The target is a DUF2141 domain-containing protein from Alphaproteobacteria.

Target sequence: MLAGSAAGLAAAAPAYAGDVVITVSDIRSSKGVVRACMTMREDIFPKCIKDATAHRTVVPASGTVEIRFTGVKPGEYAIALLHDENNNGKADRAMGMMPKEGYGFSRDAPVKMAPPKFKDAVMKVGEGSNRVSIKMRYFL

Starting minibinder sequence: DEEDRRAIRRVLAKMLSYSSNEEVRRMLRDVIRAVEDEEFIDEEYIARVWRQIMRALRENPENEKLKSFAAEYYAIEALEED

This is the structural model for those sequences.
């Protein structure tokens, strides 16, 4: 039995992890930040923020931003984006009514009849490079 | 904020032009009136009536244009909860 090489790698190496690069376009202003959340959990999507194990990041806003997640375990994921223009971490409502934040979902999942379901936004993350394009959308 | 008020008015006017449900139309006119009040903006009242409108549209969307507004609103709300 050849055990010589296994001793140094007893802990699983993430050599086969995915690298996800998200290009977000149509961001209407450079104000604030874009918050990204990527989850495997079908049962909570689109409420990705409730997944404590989700991949999350925050980047400064501009007309186009690039968001990268590294070390991603291959599998099926959905992405939810929020453009938080005042960067206060809270939902902004114009006059207490209409959301001011931009939003986006992987595969540009349509929001015509209901909030998107996981199956409408799901993408496969494989080993190596995975590229995703999402357009930011706004209610106002 | 004056820019917000103008954007809100455009959306409300559009929704009113799409609606044929008299209860929804009445609530839209009430919100429009409250938003345009230059002396006092009662955001709690406005938010309450707006939520009633959105609930009514979720239960009876009337048409695809209004259904799309309601779907978009609730999708964003899901992103913002908790």
């Amino acid at each position: 039995m050849l055990a010589g090489s296994a001793a140094g790698l007893a802990a699983a190496a993430p050599a086969y992890a995915g690298d996800v690069v998200i290009t977000v376009s149509d961001i209407r202003s450079s104000k604030g930040v874009v918050r990204a959340c990527m989850t495997m959990r079908e049962d909570i999507f689109p409420k990705c923020i409730k997944d404590a194990t989700a991949h999350r990041t925050v980047v400064p806003a501009s007309g186009t931003v690039e968001i990268r997640f590294t070390g991603v375990k291959p599998g099926e994921y959905a992405i939810a984006l929020l453009h938080d223009e005042n960067n206060n971490g809270k939902a902004d409502r114009a006059m207490g009514m209409m959301p001011k934040e931009g939003y986006g979902f992987s595969r540009d999942a349509p929001v015509k009849m209901a909030p998107p379901k996981f199956k409408d936004a799901v993408m496969k993350v494989g080993e190596g490079s995975n590229r995703v394009s999402i357009k930011m959308r706004y209610f106002l | 904020d004056e820019e917000d008020r103008r954007a809100i008015r455009r959306v409300l006017a559009k929704m009113l032009s799409y609606s044929s449900n008299e209860e929804v139309r009445r609530m839209l006119r009430d919100v429009i009136r409250a938003v345009e009040d230059e002396e006092f903006i009662d955001e709690e009242y406005i938010a309450r009536v707006w939520r009633q409108i959105m609930r009514a549209l979720r239960e009876n969307p009337e048409n695809e244009k209004l259904k799309s507004f309601a779907a978009e609103y609730y999708a964003i709300e899901a992103l913002e909860e908790d």

Every structure and binding outcome described here is a computational prediction rather than a measurement.

## Variant E72L

In helix 4 of the binder, E72L replaces a glutamate that hydrogen-bonds to target Y103 and lies against both that residue and F139. In summary, E72L is a predicted setback, and the starting design remains the parent sequence.

The leucine still meets both aromatic rings and adds target V111, but it cannot form the hydrogen bond. New contacts from binder E80 and E81 to target K90 and G89 do not compensate. The site may prefer a side chain with a polar end to one made entirely of hydrocarbon.

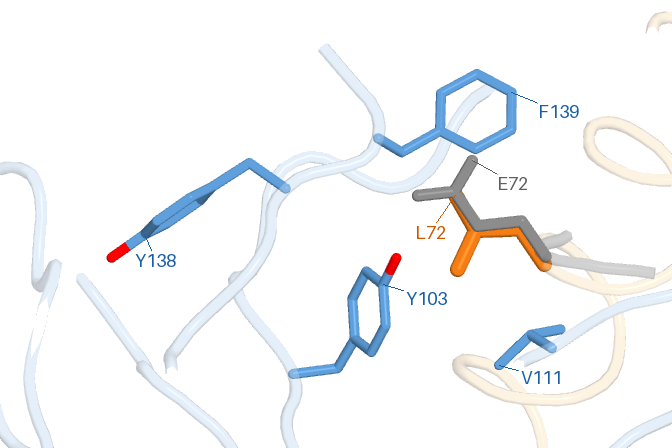
E72L, with the old side chain in gray, the new one in orange, and target Y103, V111, Y138 and F139 in blue. These views use one predicted model apiece and draw its polar contacts as dashes; the description keeps to bonds found in a majority of the models.

## Variant A7I

A7I enlarges a helix 1 alanine that only grazes target L140. Predicted binding by this variant resembles that of the parent sequence, and the edit is not kept.

The isoleucine makes fuller contact with target L140. That residue ends the target chain, where an extra hydrophobic contact may be too peripheral to matter.

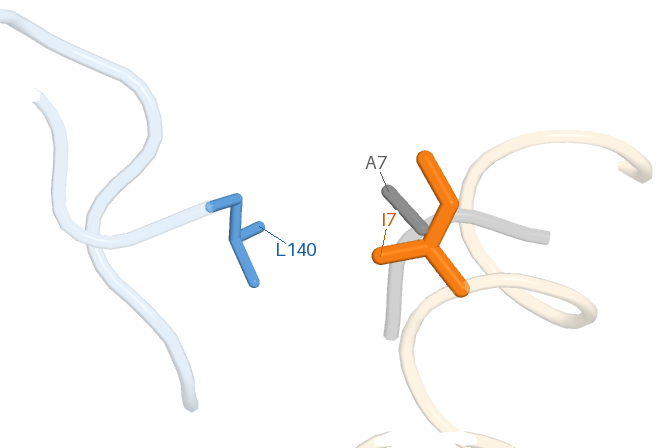
A7I beside target L140.

## Variant A75Y

A75Y puts an aromatic ring in place of a helix 4 alanine that nestles against target F105 and P115. The edit is expected to leave the binder holding the target less tightly, so the alanine stays.

The tyrosine retains both neighbors and also reaches target P46, V111 and P116. More contact is not necessarily a better fit: the small methyl group probably lets the helix settle against this surface in a way that a bulky ring disturbs.

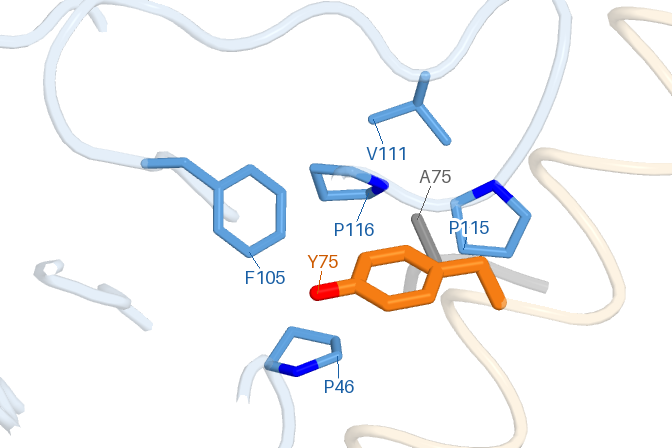
A75Y among target P46, F105, V111, P115 and P116.

## Variant E43I

E43I removes the charge from a helix 3 position that rests on target M95. The prediction for E43I amounts to a neutral change, and the parent sequence stands.

The isoleucine touches the same methionine and nothing new. The methylene groups of glutamate apparently supply all the nonpolar surface this contact needs.

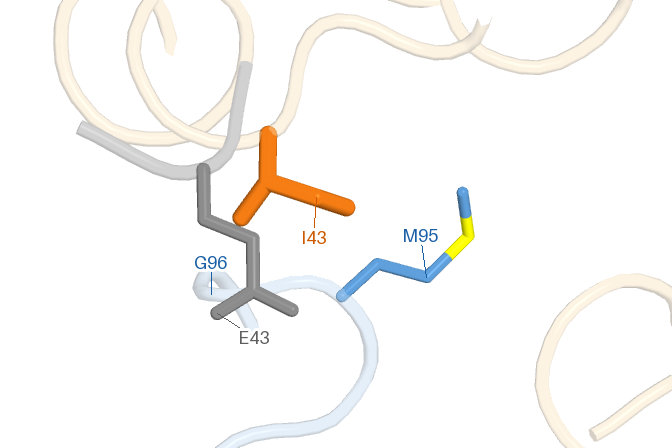
E43I next to target M95 and G96.

## Variant E80D

E80D shortens a helix 4 glutamate that touches target A91 and forms a salt bridge with target R93, while lying near the like charge of target E101. Computed binding by the variant is comparable to that of the parent sequence, which keeps its glutamate.

The aspartate preserves the alanine contact and the salt bridge, and it is no longer close to target E101. Any relief from repulsion seems too small to show.

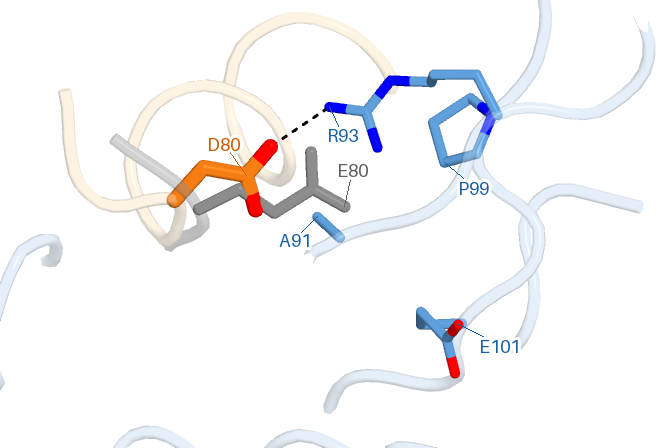
E80D with target A91, R93, P99 and E101.

## Variant D82N

D82N converts the binder's C-terminal aspartate, which leans against target K50, into an amide. According to the prediction, the binder now holds the target more tightly, and this variant becomes the parent sequence.

The asparagine hydrogen-bonds to the backbone of target P46, C48 and I49 and lies against K47 and C48, while its own backbone bonds to target R56. Binder E80 also comes into contact with target E101. Unlike a carboxylate, an amide can donate hydrogen bonds to backbone carbonyls, which plausibly lets it fasten the binder's tail to this loop.

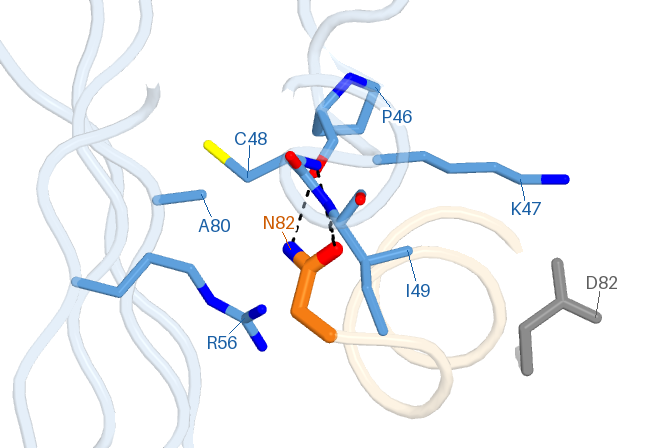
D82N near target P46, K47, C48, I49 and R56, with the old binder superimposed on the new pose.

## Variant S68N

S68N alters a helix 4 serine that just brushes target V111 and K112. Overall, S68N is modelled as a neutral change and is not carried forward.

The asparagine lies against target K112 and hydrogen-bonds to the backbone of M113. Binder A75 and I76 gain contacts with target V111 and F139, but binder N82 loses its bond to target R56. The gains and the loss may cancel.

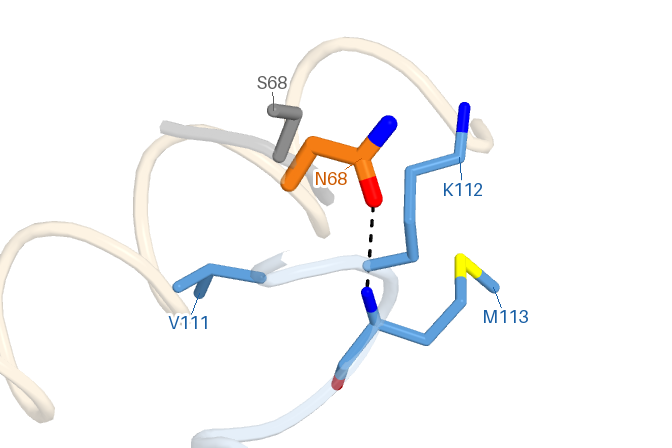
S68N alongside target V111, K112 and M113.

## Variant A7M/V35T/K67Y/E80P

These edits span three helices. In the parent sequence, A7 skims target L140, V35 meets target M95, K67 meets target M113, and E80 touches target A91 and E101 while pairing with R93. Predicted binding by the variant trails that of the parent sequence by a wide margin, and all four edits are dropped.

Binder M7 and Y67 contact the same partners as their predecessors, whereas T35 has no lasting contact. Binder P80 gives up the salt bridge and lies against target A80, L81 and L82. Along helix 4, binder A71, E72 and A75 lose their packing against target A114, Y103 and P115, although new contacts appear, including a salt bridge from binder E72 to target R137. Proline may distort the helix, but no single edit can be blamed.

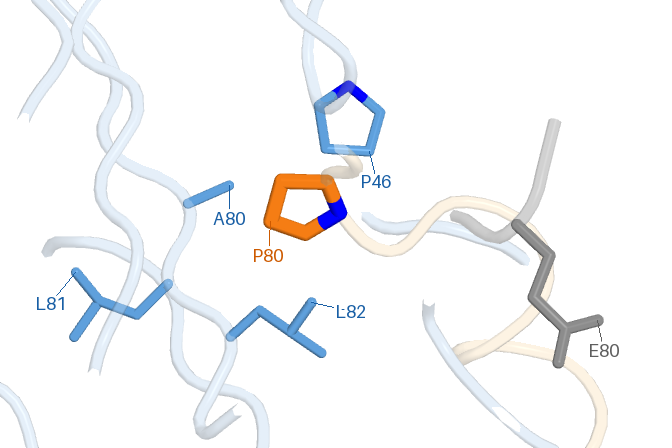
E80P near target P46, A80, L81 and L82, with the old binder superimposed on the new pose.

## Variant I76K

I76K introduces a charge where a helix 4 isoleucine presses against target P99 and Y103. The edit is predicted to leave binding far weaker and is discarded.

The variant cannot be placed reliably on the target, so there are no new contacts to interpret. A likely cause is the cost of burying a charged amine against proline and tyrosine rings.

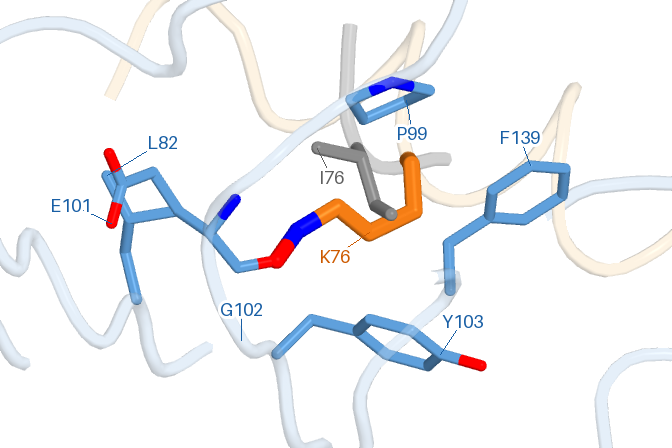
I76K with target L82, P99, E101, Y103 and F139.

## Variant L79H

L79H replaces a helix 4 leucine seated on the target strand residues L82, Y103 and F105. In summary, L79H is a large predicted setback, and the leucine is retained.

The histidine contacts target A80, L81 and L82 and hydrogen-bonds to the L81 backbone, but it leaves Y103 and F105. Binder N82 also loses its packing against target C48 and its bond to target R56. A new hydrogen bond seems a poor exchange for hydrophobic contact with the aromatic rings.

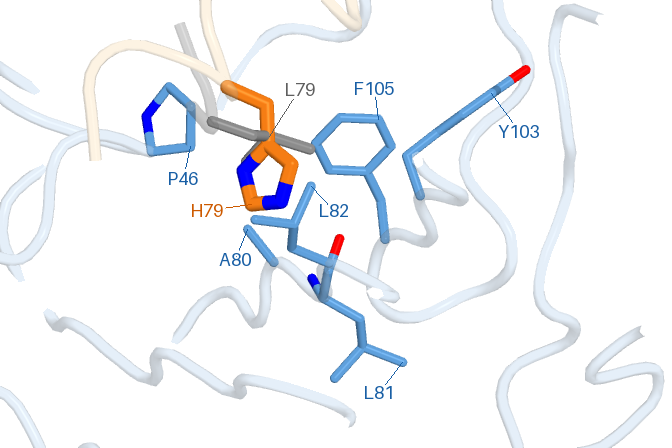
L79H among target A80, L81, L82, Y103 and F105.

## Variant I76V

I76V trims a carbon from the isoleucine that lies on target P99 and Y103. Modelled binding by the variant is similar to that of the parent sequence, which remains unchanged.

The valine keeps both contacts, though binder N82 loses some of its contact with target C48 and R56. Taken with I76K, this suggests that nonpolar character matters more here than exact size.

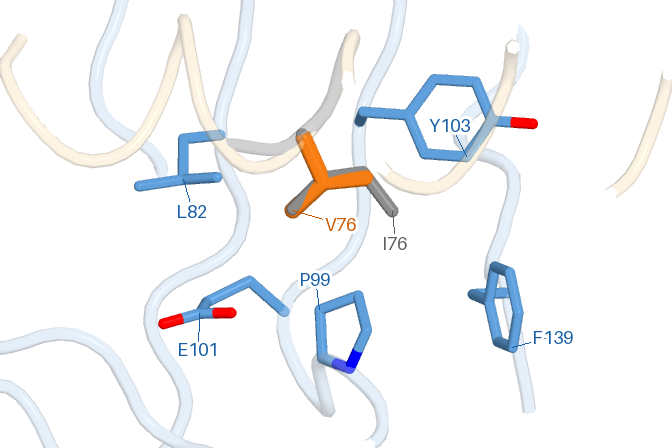
I76V with target L82, P99, E101, Y103 and F139.

## Variant R5V/I8W/E80I/N82W

These edits alter both ends of the binder. In helix 1, R5 grazes target M95, and I8 sits among target A94, M95, M97 and M98. Near the C-terminus, E80 pairs with target R93, and N82 bonds to the backbone of target P46, C48 and I49. Together the edits are expected to leave the binder attached far less tightly, and none is kept.

No dependable arrangement of the complex emerges. Tryptophan may crowd the methionines, and the C-terminal edits remove the groups that form the salt bridge and loop hydrogen bonds, but these effects cannot be separated.

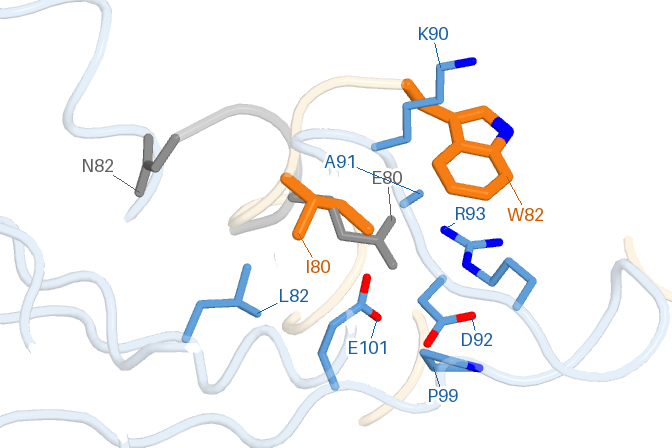
N82W and E80I with target K90, A91, D92, R93 and E101, the variant superimposed on the earlier design's pose.

## Variant I8K

I8K substitutes lysine for the helix 1 isoleucine surrounded by target A94, M95, M97 and M98. The computed result for I8K is a major setback, and the parent sequence stands.

Of those neighbors the lysine keeps only M98, and it reaches toward target L140. Binder V35 and I41 both lose target M95, and binder D4 loses target A94. A nonpolar side chain at position 8 appears to seat this methionine-rich loop against the wider binder surface.

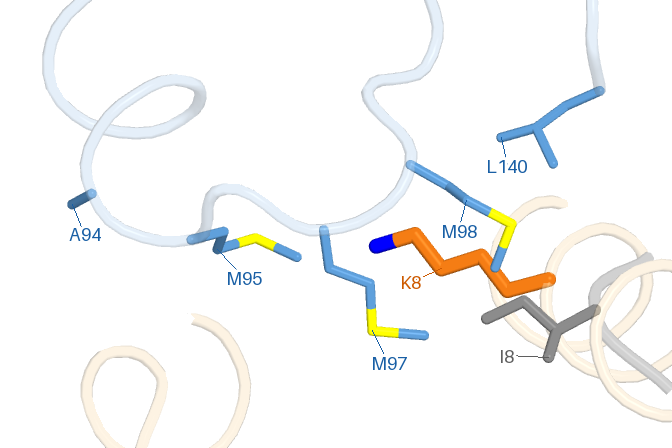
I8K with target A94, M95, M97, M98 and L140.

## Variant E72R

E72R reverses the charge of the helix 4 glutamate that hydrogen-bonds to target Y103 and touches F139. Predicted binding by this variant surpasses that of the parent sequence, and the edit is carried forward with D82N.

The arginine lies against target Y103, V111 and F139 without the hydrogen bond. Leucine has the same partners and fares poorly, so contacts alone do not explain the gain, and the hydrogen bond is evidently dispensable. Perhaps the long arginine chain covers the nonpolar surface while keeping its charged tip solvated.

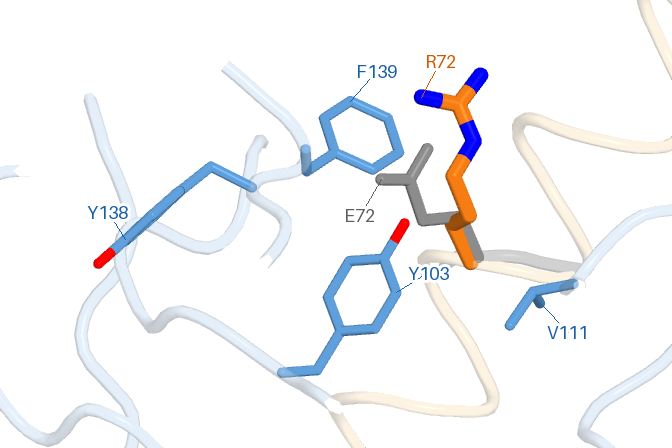
E72R beside target Y103, V111, Y138 and F139.

## Variant I8V/I46L/K67L/Y74E

Two of these edits face the methionine loop, where binder I8 touches target A94, M95, M97 and M98, and binder I46 touches M97. The others lie in helix 4, where K67 rests on target M113 and Y74 skims target P115. Taken as a whole, the set is a predicted improvement, and all four edits enter the parent sequence.

Binder V8 gives up target M97, while L46 spans both M95 and M97. Binder L67 keeps target M113, and E74 meets target P115 more fully. Elsewhere, binder L79 gains target A80, while binder A47, E64 and A71 lose target G96, M113 and V111, respectively. A better hydrophobic fit around the methionines is plausible, but no edit can be credited alone.

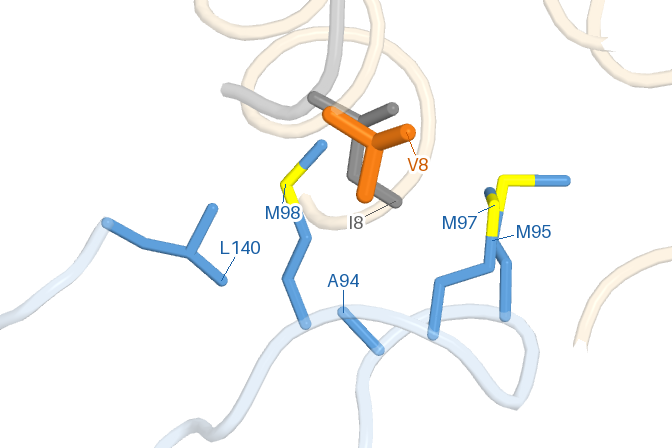
I8V with target A94, M95, M97, M98 and L140.

## Variant A78L

A78L enlarges a helix 4 alanine that touches target K47. The edit is expected to leave binding about as tight as before, and it is not adopted.

The leucine keeps that contact and extends to target P46 and P115. There seems to be room for it, but the added surface may be too exposed to contribute much.

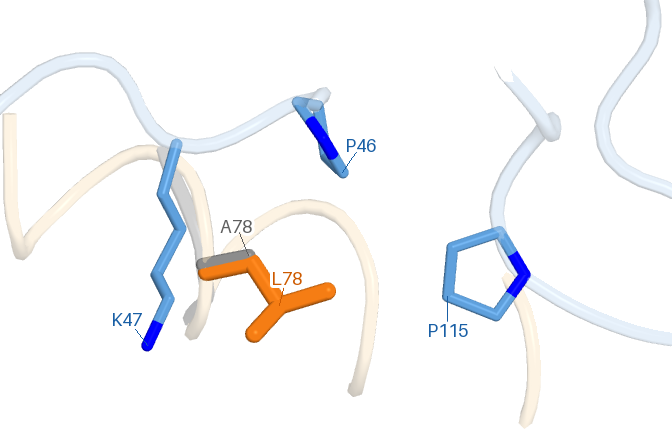
A78L near target P46, K47 and P115.

## Variant L46K

L46K places a charge in helix 3, where leucine contacts target M95 and M97. In summary, L46K is a predicted neutral change, and the leucine stays.

The lysine keeps only target M97, and binder I41 and E43 also lose target M95. The contacts do not explain why these losses are tolerated. Possibly the amine can reach solvent more easily here than at binder position 8.

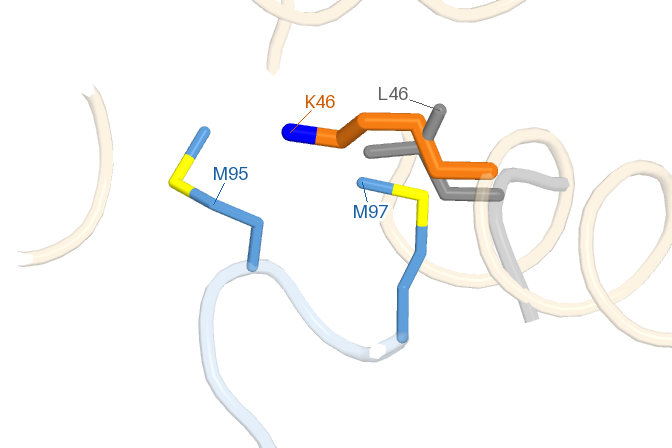
L46K beside target M95 and M97.

## The resulting design

The best design carries I8V/I46L/K67L/E72R/Y74E/D82N. It is predicted to bind far better than the starting design, and its interface is modelled with confidence.

Final sequence: DEEDRRAVRRVLAKMLSYSSNEEVRRMLRDVIRAVEDEEFIDEEYLARVWRQIMRALRENPENEKLLSFAARYEAIEALEEN

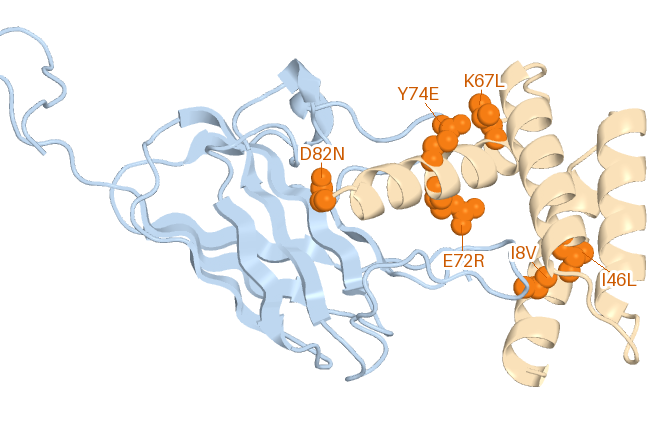
The final complex, with the target in pale blue, the binder in pale orange, and side chains that differ from the start as orange spheres.

## What the target asks of a binder

The predictions favor a binder that covers two largely nonpolar regions. One is the target loop bearing M95, M97 and M98, which is met by binder V8, V11, L12, V31, V35, I41, L46 and W50, the last also hydrogen-bonding to the backbone of target M97. Position 8 is best served by a compact aliphatic side chain such as valine or isoleucine, whereas positions 43 and 46 accept either charged or nonpolar residues.

The other region, around target P99, Y103, F105, P115 and F139, receives helix 4. Here the predictions favor a small residue at binder position 75, isoleucine or valine at 76, leucine at 79, and arginine over glutamate or leucine at 72. Beyond this core, they favor an asparagine at 82 to bond with the target's loop backbone. Either acid at 80 pairs with target R93 and seems worth keeping, although it is removed only alongside other edits.

The changes to avoid, by these predictions, are lysine at binder position 8 or 76, histidine at 79, a bulky ring at 75 and, less certainly, proline at 80 or tryptophan at 8 or 82. Larger hydrophobic side chains at 7 and 78 add contact without any expected gain in binding.